Engineer: The target is Carrier domain-containing protein.

Target sequence: MTPQKLITDYIADVWMDGDAEGLGPQTPIAELNIIDSAGVFDLVHFLQTEFRITVPLHEVSLENFRSVSAIAALVARLRNDDPRKDGPRKNLPRKDDLPKPDLPQDEGGSAA

Starting minibinder: SARREWFANQVLYAAYFEMGVTEPVDDRRLARRFLRALEREVGPEELKDQTYYASLPPERRERYLRIAKRVVREELQ

Modelled complex:
Amino acid sequence: MTPQKLITDYIADVWMDGDAEGLGPQTPIAELNIIDSAGVFDLVHFLQTEFRITVPLHEVSLENFRSVSAIAALVARLRNDDPRKDGPRKNLPRKDDLPKPDLPQDEGGSAA
Amino acid sequence: SARREWFANQVLYAAYFEMGVTEPVDDRRLARRFLRALEREVGPEELKDQTYYASLPPERRERYLRIAKRVVREELQ
């Protein structure tokens, strides 16, 4: 599945009641307030987790986030900025290396 | 703390999204400067349990965002 499709599905699921067919690659999502400044952090967090990239603050702009196709291009650029970056860091295995917590692993909701 | 930096990043991402700043910065240093300024303006009690910027009342979101933008401008000078 392409990065563009993954990003479309996420944005539609979070902000458009799952209507991914109503969201094209050129849809001006920032101008239409489909995403806004209050929600941009959630979108960036999704991108960093899904594509294993780091999005610096200075890349978070209207130009880069104007449409799904622009976001996909940003992701591709950030992945290619480190051509040897194939998960050599502190990556995925930290959860898969642990015994499976297939039960209620909530993230801090229990402690209250 | 990590929780407070997590909250700070939410506000700072909103600030950058609106300002269009393109110069690289030290994100963690900026988050700490913002938290210090925010705590000074609104007091530590208001910040004690903040977890999610988007869920705050609109007036509070606007105030925090205004402070964040000011801190960003000062950092870039």
């Amino acid at each position: 599945m392409t990065p563009q499709k993954l990003i479309t599905d996420y944005i539609a699921d979070v902000w458009m009641d799952g209507d991914a067919e109503g969201l094209g690659p050129q849809t001006p999502i920032a101008e239409l307030n489909i995403i806004d400044s209050a929600g941009v952090f959630d979108l960036v967090h999704f991108l960093q987790t899904e594509f294993r990239i780091t999005v610096p603050l200075h890349e978070v702009s209207l130009e880069n986030f104007r449409s799904v196709s622009a976001i996909a291009a940003l992701v591709a650029r950030l992945r290619n900025d480190d051509p040897r970056k194939d998960g050599p860091r502190k990556n995925l295995p930290r959860k898969d290396d642990l015994p499976k917590p297939d039960l209620p692993q909530d993230e801090g909701g229990s402690a209250a | 703390s990590a929780r407070r930096e997590w909250f700070a990043n939410q506000v700072l991402y909103a600030a950058y999204f609106e300002m269009g700043v393109t110069e690289p910065v030290d994100d963690r240093r900026l988050a700490r400067r913002f938290l210090r300024a925010l705590e000074r303006e609104v007091g530590p009690e208001e910040l004690k349990d903040q977890t999610y910027y988007a869920s705050l009342p609109p007036e509070r979101r606007e105030r925090y965002l205004r402070i964040a933008k000011r801190v960003v401008r000062e950092e870039l000078q």

Analyst: All structures and binding changes here are computed predictions, not laboratory measurements.

Engineer: The first step edits the binder with P24->E and A31->L. Is this variant a stronger binder?

Analyst: Yes, it's predicted to be stronger. Binder loop position 24 rests against target H58 as either proline or glutamate, and position 31, in helix 2, has no steady target contact either way. The contacts don't explain the gain, and neither edit can be credited alone. Both carry forward into the reference, the best design so far.

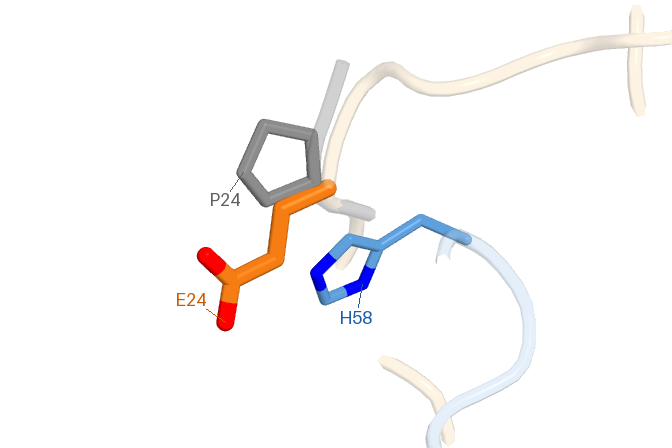
P24->E beside target H58, with the old side chain gray, the new one orange and the target blue. Throughout, dashed lines are the polar contacts of just the one model drawn; the text counts only contacts that most of the models share.

Engineer: What's the effect of adding D27->I and A54->V to that reference?

Analyst: Negative, and strongly so in the prediction. Binder position 27 still touches target L57, and position 54 still touches target A38, but the pose shifts and binder Y52 loses its hydrogen bond and packing with target D42. The branched side chains may fit poorly, even beside nonpolar partners. Neither is kept.

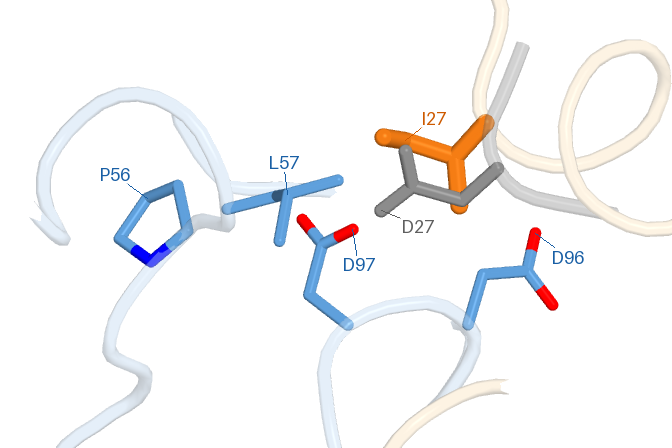
D27->I with target P56, L57, D96 and D97.

Engineer: Do F17->W and A54->L weaken or strengthen the binder's grip?

Analyst: They greatly weaken the predicted grip, so the reference stands. In binder helix 1, F17 lies against target D36, S37, V40, V60 and L62. Tryptophan also reaches target A30, I35, S61 and F65, and binder Y13 gains a hydrogen bond to target Q48. Binder L54 stays on target A38, but binder Y53 loses that contact. Crowding at either edited site could outweigh the wider coverage.

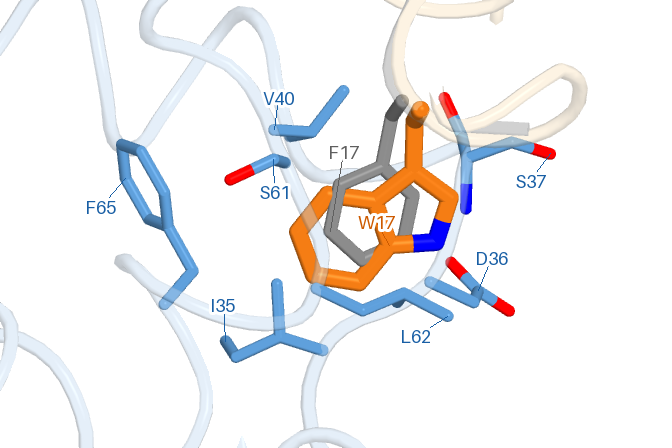
F17->W among target I35, D36, S37, V40, S61, L62 and F65.

Engineer: Assume Y52->G and R61->M are introduced. Is binding predicted to drop?

Analyst: Yes, it's predicted to drop sharply, and both are discarded. Glycine removes the ring and hydroxyl with which binder Y52 meets target D42. In binder helix 4, methionine loses R61's faint contact with target A38. The pose shifts as well, perhaps partly because glycine loosens the loop.

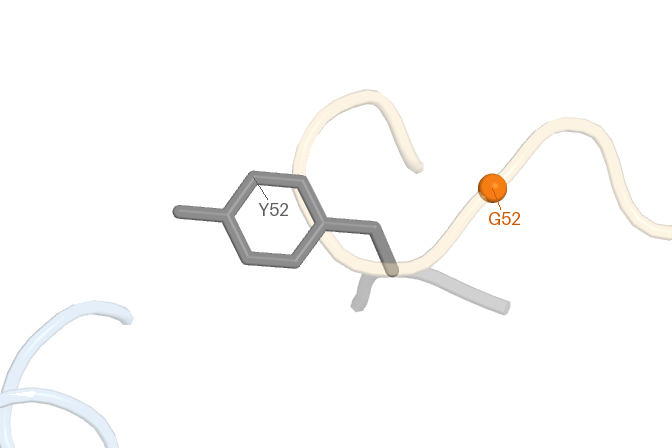
Y52->G, with the old binder laid onto the new pose and no target residue close enough to draw.

Engineer: What happens to binding with R3->N and T22->L?

Analyst: It likely goes far down, so the reference stays. Binder position 3, previously without a steady contact, now grazes target P99. In the binder loop, T22 brushes target H58 and S61, whereas leucine settles against S61. These small changes don't account for so large a predicted loss.

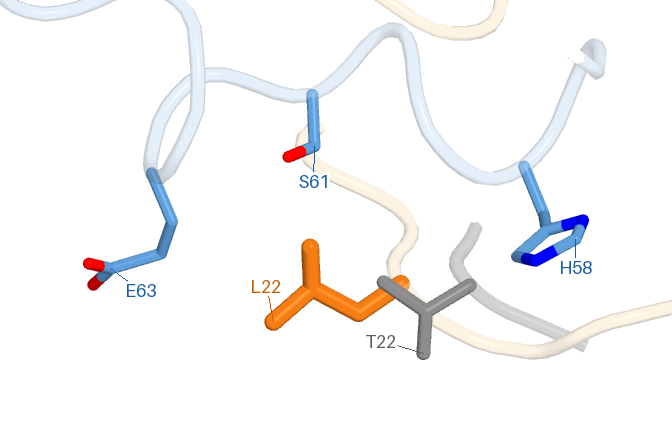
T22->L near target H58, S61 and E63.

Engineer: Is the variant with W6->R and E24->P a stronger binder?

Analyst: No, it's predicted to be weaker, and it isn't kept. Binder W6 lies against target F41 and H45, while arginine retains only F41, plausibly a poorer match for that ring-lined surface. The restored proline still meets target H58. Binder Y13 loses its hydrogen bond to the target V55 backbone, and binder F17 trades target V60 for F65. Either edit could contribute.

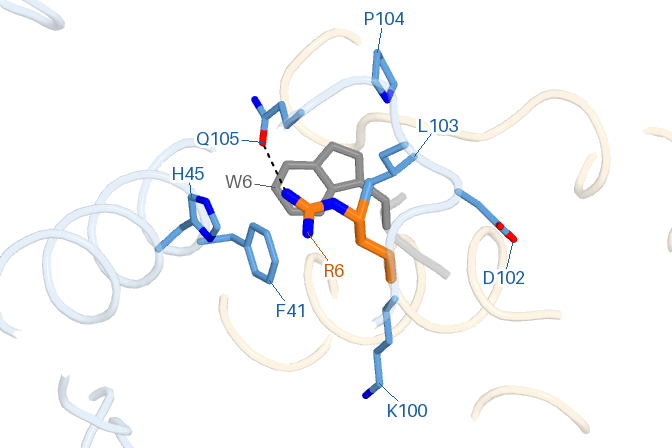
W6->R with target F41, H45, K100, D102, L103, P104 and Q105.

Engineer: What's the effect of T22->N with E24->I?

Analyst: Negative, by a wide predicted margin. Binder N22 only skims target H58 and S61, as threonine does, and adds a light touch on target E63. Isoleucine keeps position 24 against target H58 but removes the charge. Elsewhere, binder Y52 lets go of target D42, so the damage may be indirect. The reference is unchanged.

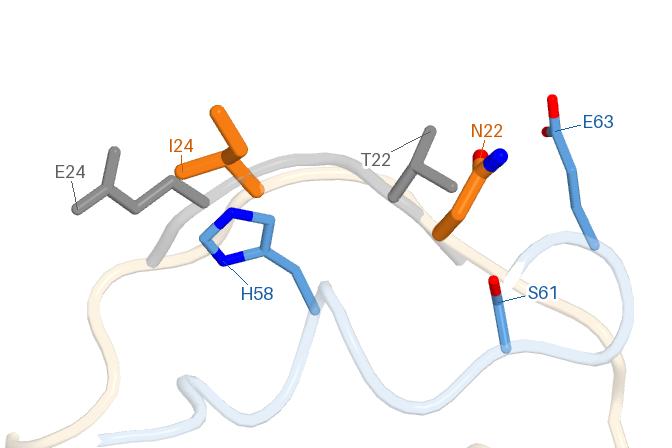
T22->N and E24->I beside target H58, S61 and E63.

Engineer: Does W6->R paired with S55->M weaken or strengthen the grip?

Analyst: It weakens the modelled grip severely, and the pair is dropped. The pose moves, and arginine holds neither of the tryptophan's partners, target F41 and H45. Binder loop position 55 has no steady contact before or after. Both steps containing W6->R lose ground, which suggests the ring matters, though neither isolates it.

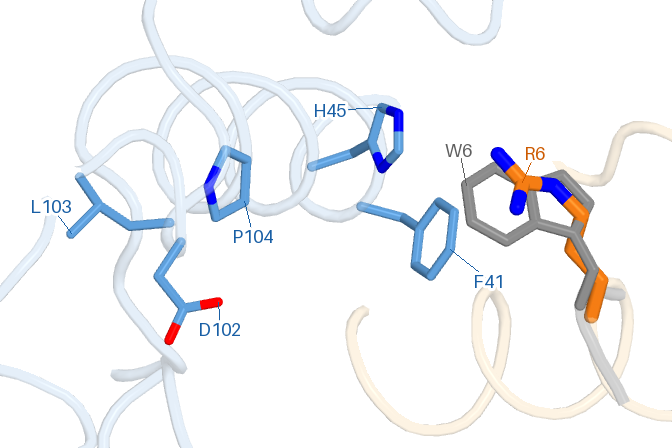
W6->R with target F41, H45, D102, L103 and P104.

Engineer: Assume Y16->S and E24->D go in. Is binding predicted to drop?

Analyst: Yes, it's predicted to fall steeply, so neither stays. In the reference, binder Y16 covers target L57 and H58, and binder E24 also meets H58. Shortening both side chains may leave that patch uncovered, but the variant has no reliable placement from which to read new contacts.

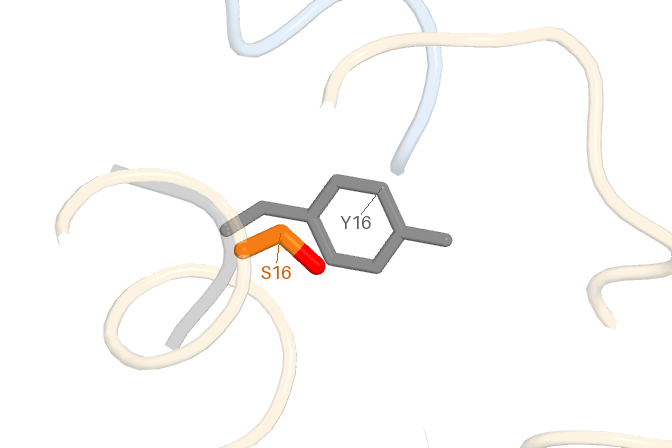
Y16->S, with the old binder overlaid on the new pose and no target residue near enough to draw.

Engineer: What happens to binding with Y16->I and Y52->R?

Analyst: It's expected to go down a long way, and the reference holds. Binder I16 keeps target L57 but exchanges target H58 for V60. Binder R52 forms a salt bridge with target D42 in place of tyrosine's hydrogen bond and packing. An exposed charge pair competes with water, and may not repay the loss of the aromatic rings.

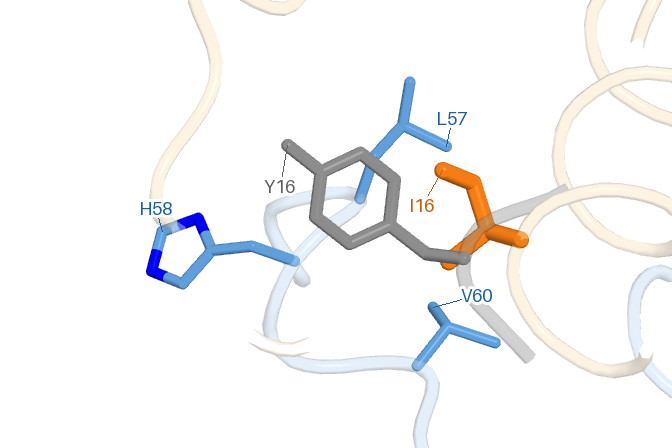
Y16->I beside target L57, H58 and V60.

Engineer: Do E18->D and Y52->N make a stronger binder?

Analyst: No, a weaker one by prediction, so both are set aside. Binder E18, in helix 1, leans on target S37 and hydrogen-bonds to it, while the shorter aspartate hardly reaches it. Binder N52 loses tyrosine's hold on target D42. Keeping a polar group seems insufficient without the length to deliver it.

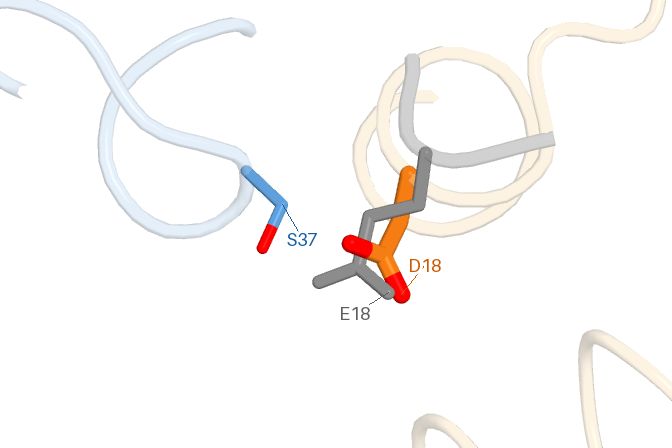
E18->D beside target S37.

Engineer: What's the effect of Y16->W with V21->A?

Analyst: Positive, according to the prediction, and this becomes the reference. Binder W16 keeps tyrosine's contacts with target L57 and H58, adds target V60, and hydrogen-bonds to the backbone at L57 and V60. Binder loop position 21 moves its faint contact from target H58 to V60. A broad ring with an NH donor plausibly suits this mix of nonpolar side chains and accessible backbone, though the edits aren't separated.

The pose shifts too. Binder Q10 gains a hydrogen bond to target D42 as binder Y52 loses its own. Binder Y13 gains target V40 but loses its bond to the target V55 backbone, and binder F17 swaps target D36 for F65.

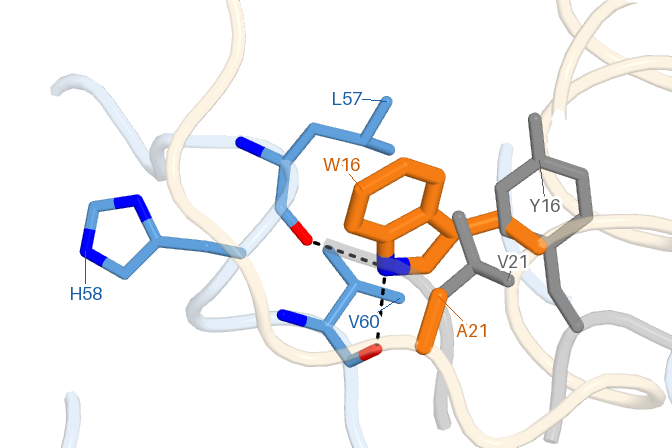
Y16->W and V21->A with target L57, H58 and V60.

Engineer: Do E18->P and T22->I weaken or strengthen that reference's grip?

Analyst: They weaken the predicted grip drastically and aren't kept. In the reference, binder E18 hydrogen-bonds to target S37, and binder T22 grazes target H58 and S61. Proline lacks the carboxylate and may disturb helix 1, but the new pose is too uncertain to confirm a cause.

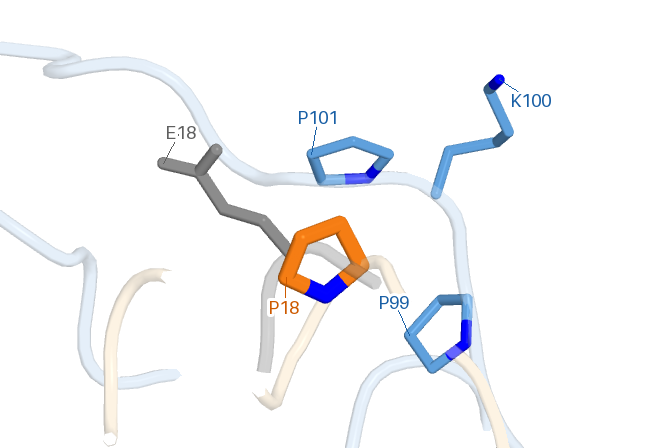
E18->P, with the old binder laid onto the new pose and target P99, K100 and P101 drawn.

Engineer: Assume W6->F and D27->E are made. Is binding predicted to drop?

Analyst: Yes, it's predicted to drop heavily, leaving the reference in place. There, binder W6 touches target F41, H45 and L98 and hydrogen-bonds to target D42, a bond phenylalanine's ring cannot make. Binder D27 sits against target L57 and bonds to its backbone. The variant has no dependable pose, and this step cannot divide the blame.

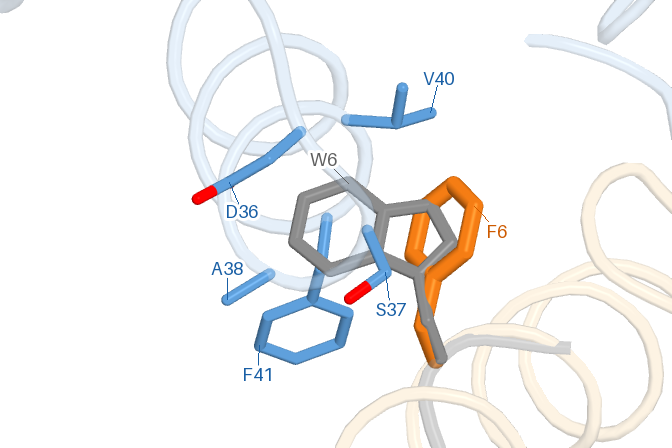
W6->F, with the old binder laid onto the new pose and target D36, S37, A38, V40 and F41 drawn.

Engineer: What happens to binding with Y13->R and T51->V?

Analyst: It likely plunges, so neither is retained. Binder Y13 nestles among target V40, F41, V44, L57 and V60, whereas binder loop residue T51 only brushes target P99. Placing a charge in that hydrophobic patch is a plausible cause, although the predicted complex is too uncertain to show new contacts.

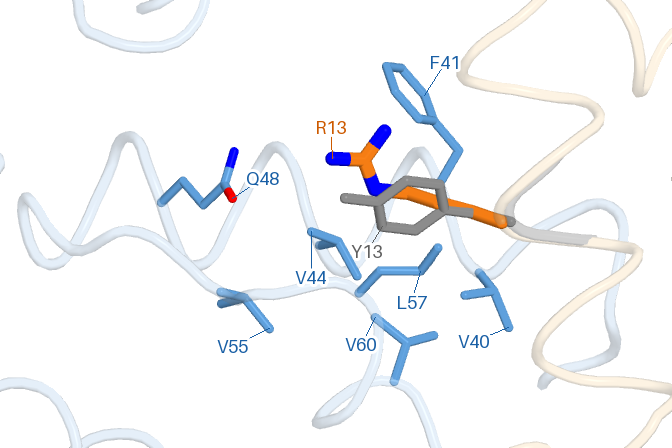
Y13->R among target V40, F41, V44, Q48, V55, L57 and V60.

Engineer: Is the variant with D27->E and Y53->F a stronger binder?

Analyst: Yes, it's predicted to be stronger, and it becomes the reference. Binder E27 keeps aspartate's packing and backbone hydrogen bond with target L57, and binder F53 stays on target A38 without the hydroxyl. The pose shifts and binder V25 leaves target L57, so the contacts offer no clear explanation. Since D27->E is tolerated here, the earlier loss with it points toward W6->F or that particular pairing.

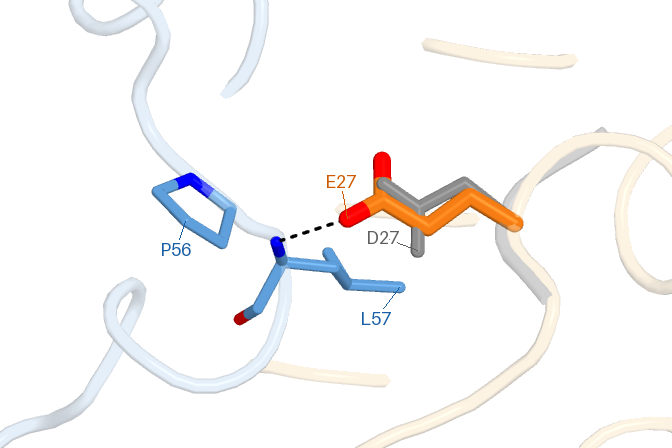
D27->E near target P56 and L57, with the old binder laid onto the new pose.

Engineer: What's the effect of Y13->I with W16->L?

Analyst: Negative, with a large predicted loss, so the reference stays. Binder I13 keeps target V40, F41 and L57 but gives up V44 and V60. Binder L16 touches only target L57, without tryptophan's backbone bonds. The pose shifts, binder W6 and Q10 lose their bonds to target D42, and binder N9 leaves target F41. Being hydrophobic seems insufficient here without the rings' reach.

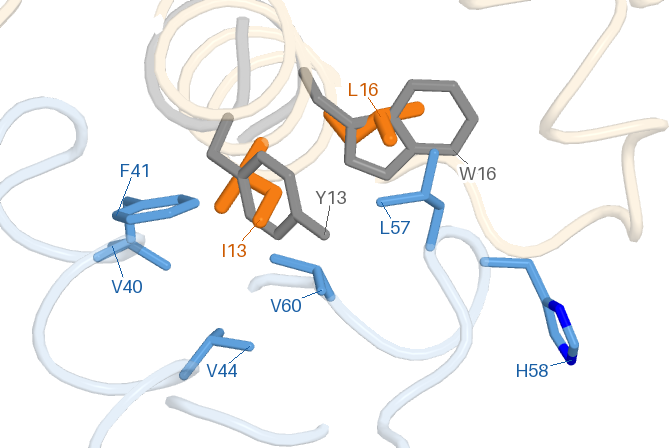
Y13->I and W16->L with target V40, F41, V44, L57, H58 and V60.

Engineer: Which design is best overall?

Analyst: The one carrying Y16->W, V21->A, P24->E, D27->E, A31->L and Y53->F. It's predicted to bind far better than the start, with a confidently modelled interface.

Final sequence: SARREWFANQVLYAAWFEMGATEEVDERRLLRRFLRALEREVGPEELKDQTYFASLPPERRERYLRIAKRVVREELQ

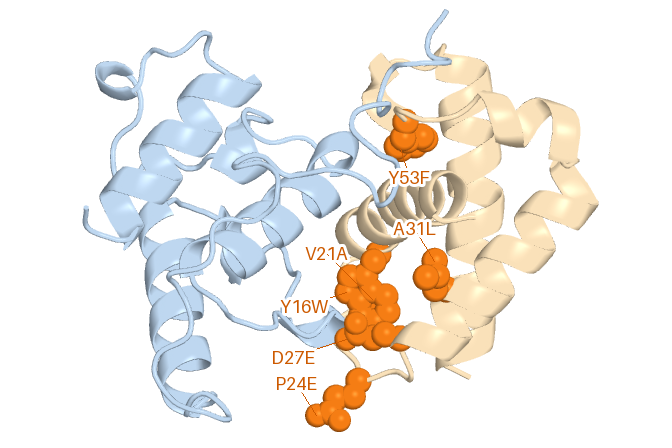
The whole final complex, with the target pale blue, the binder pale orange and side chains that differ from the start as orange spheres.

Engineer: What does this target want from a binder?

Analyst: The predictions favor an aromatic face on binder helix 1. That means W6 against target F41 and H45, Y13 in the hydrophobic patch around target V40 and V44, W16 bonding to the target backbone at L57 and V60, and F17 against target V40, L62 and F65. Polar groups complete the face, with binder W6 and Q10 bonding to target D42, and binder E18 to target S37. Beyond that helix, they favor binder E24 by target H58, E27 at target L57 and F53 on target A38.

Because the edits come in pairs, the cautions are inferences. The predictions argue against arginine at binder positions 6 or 13, smaller side chains at 6, 13, 16 or 18, proline at 18, extra bulk at 17 or 54, and replacing T22 or Y52. They favor rings sized to the target's nonpolar patches, with hydrogen-bonding groups that reach their partners.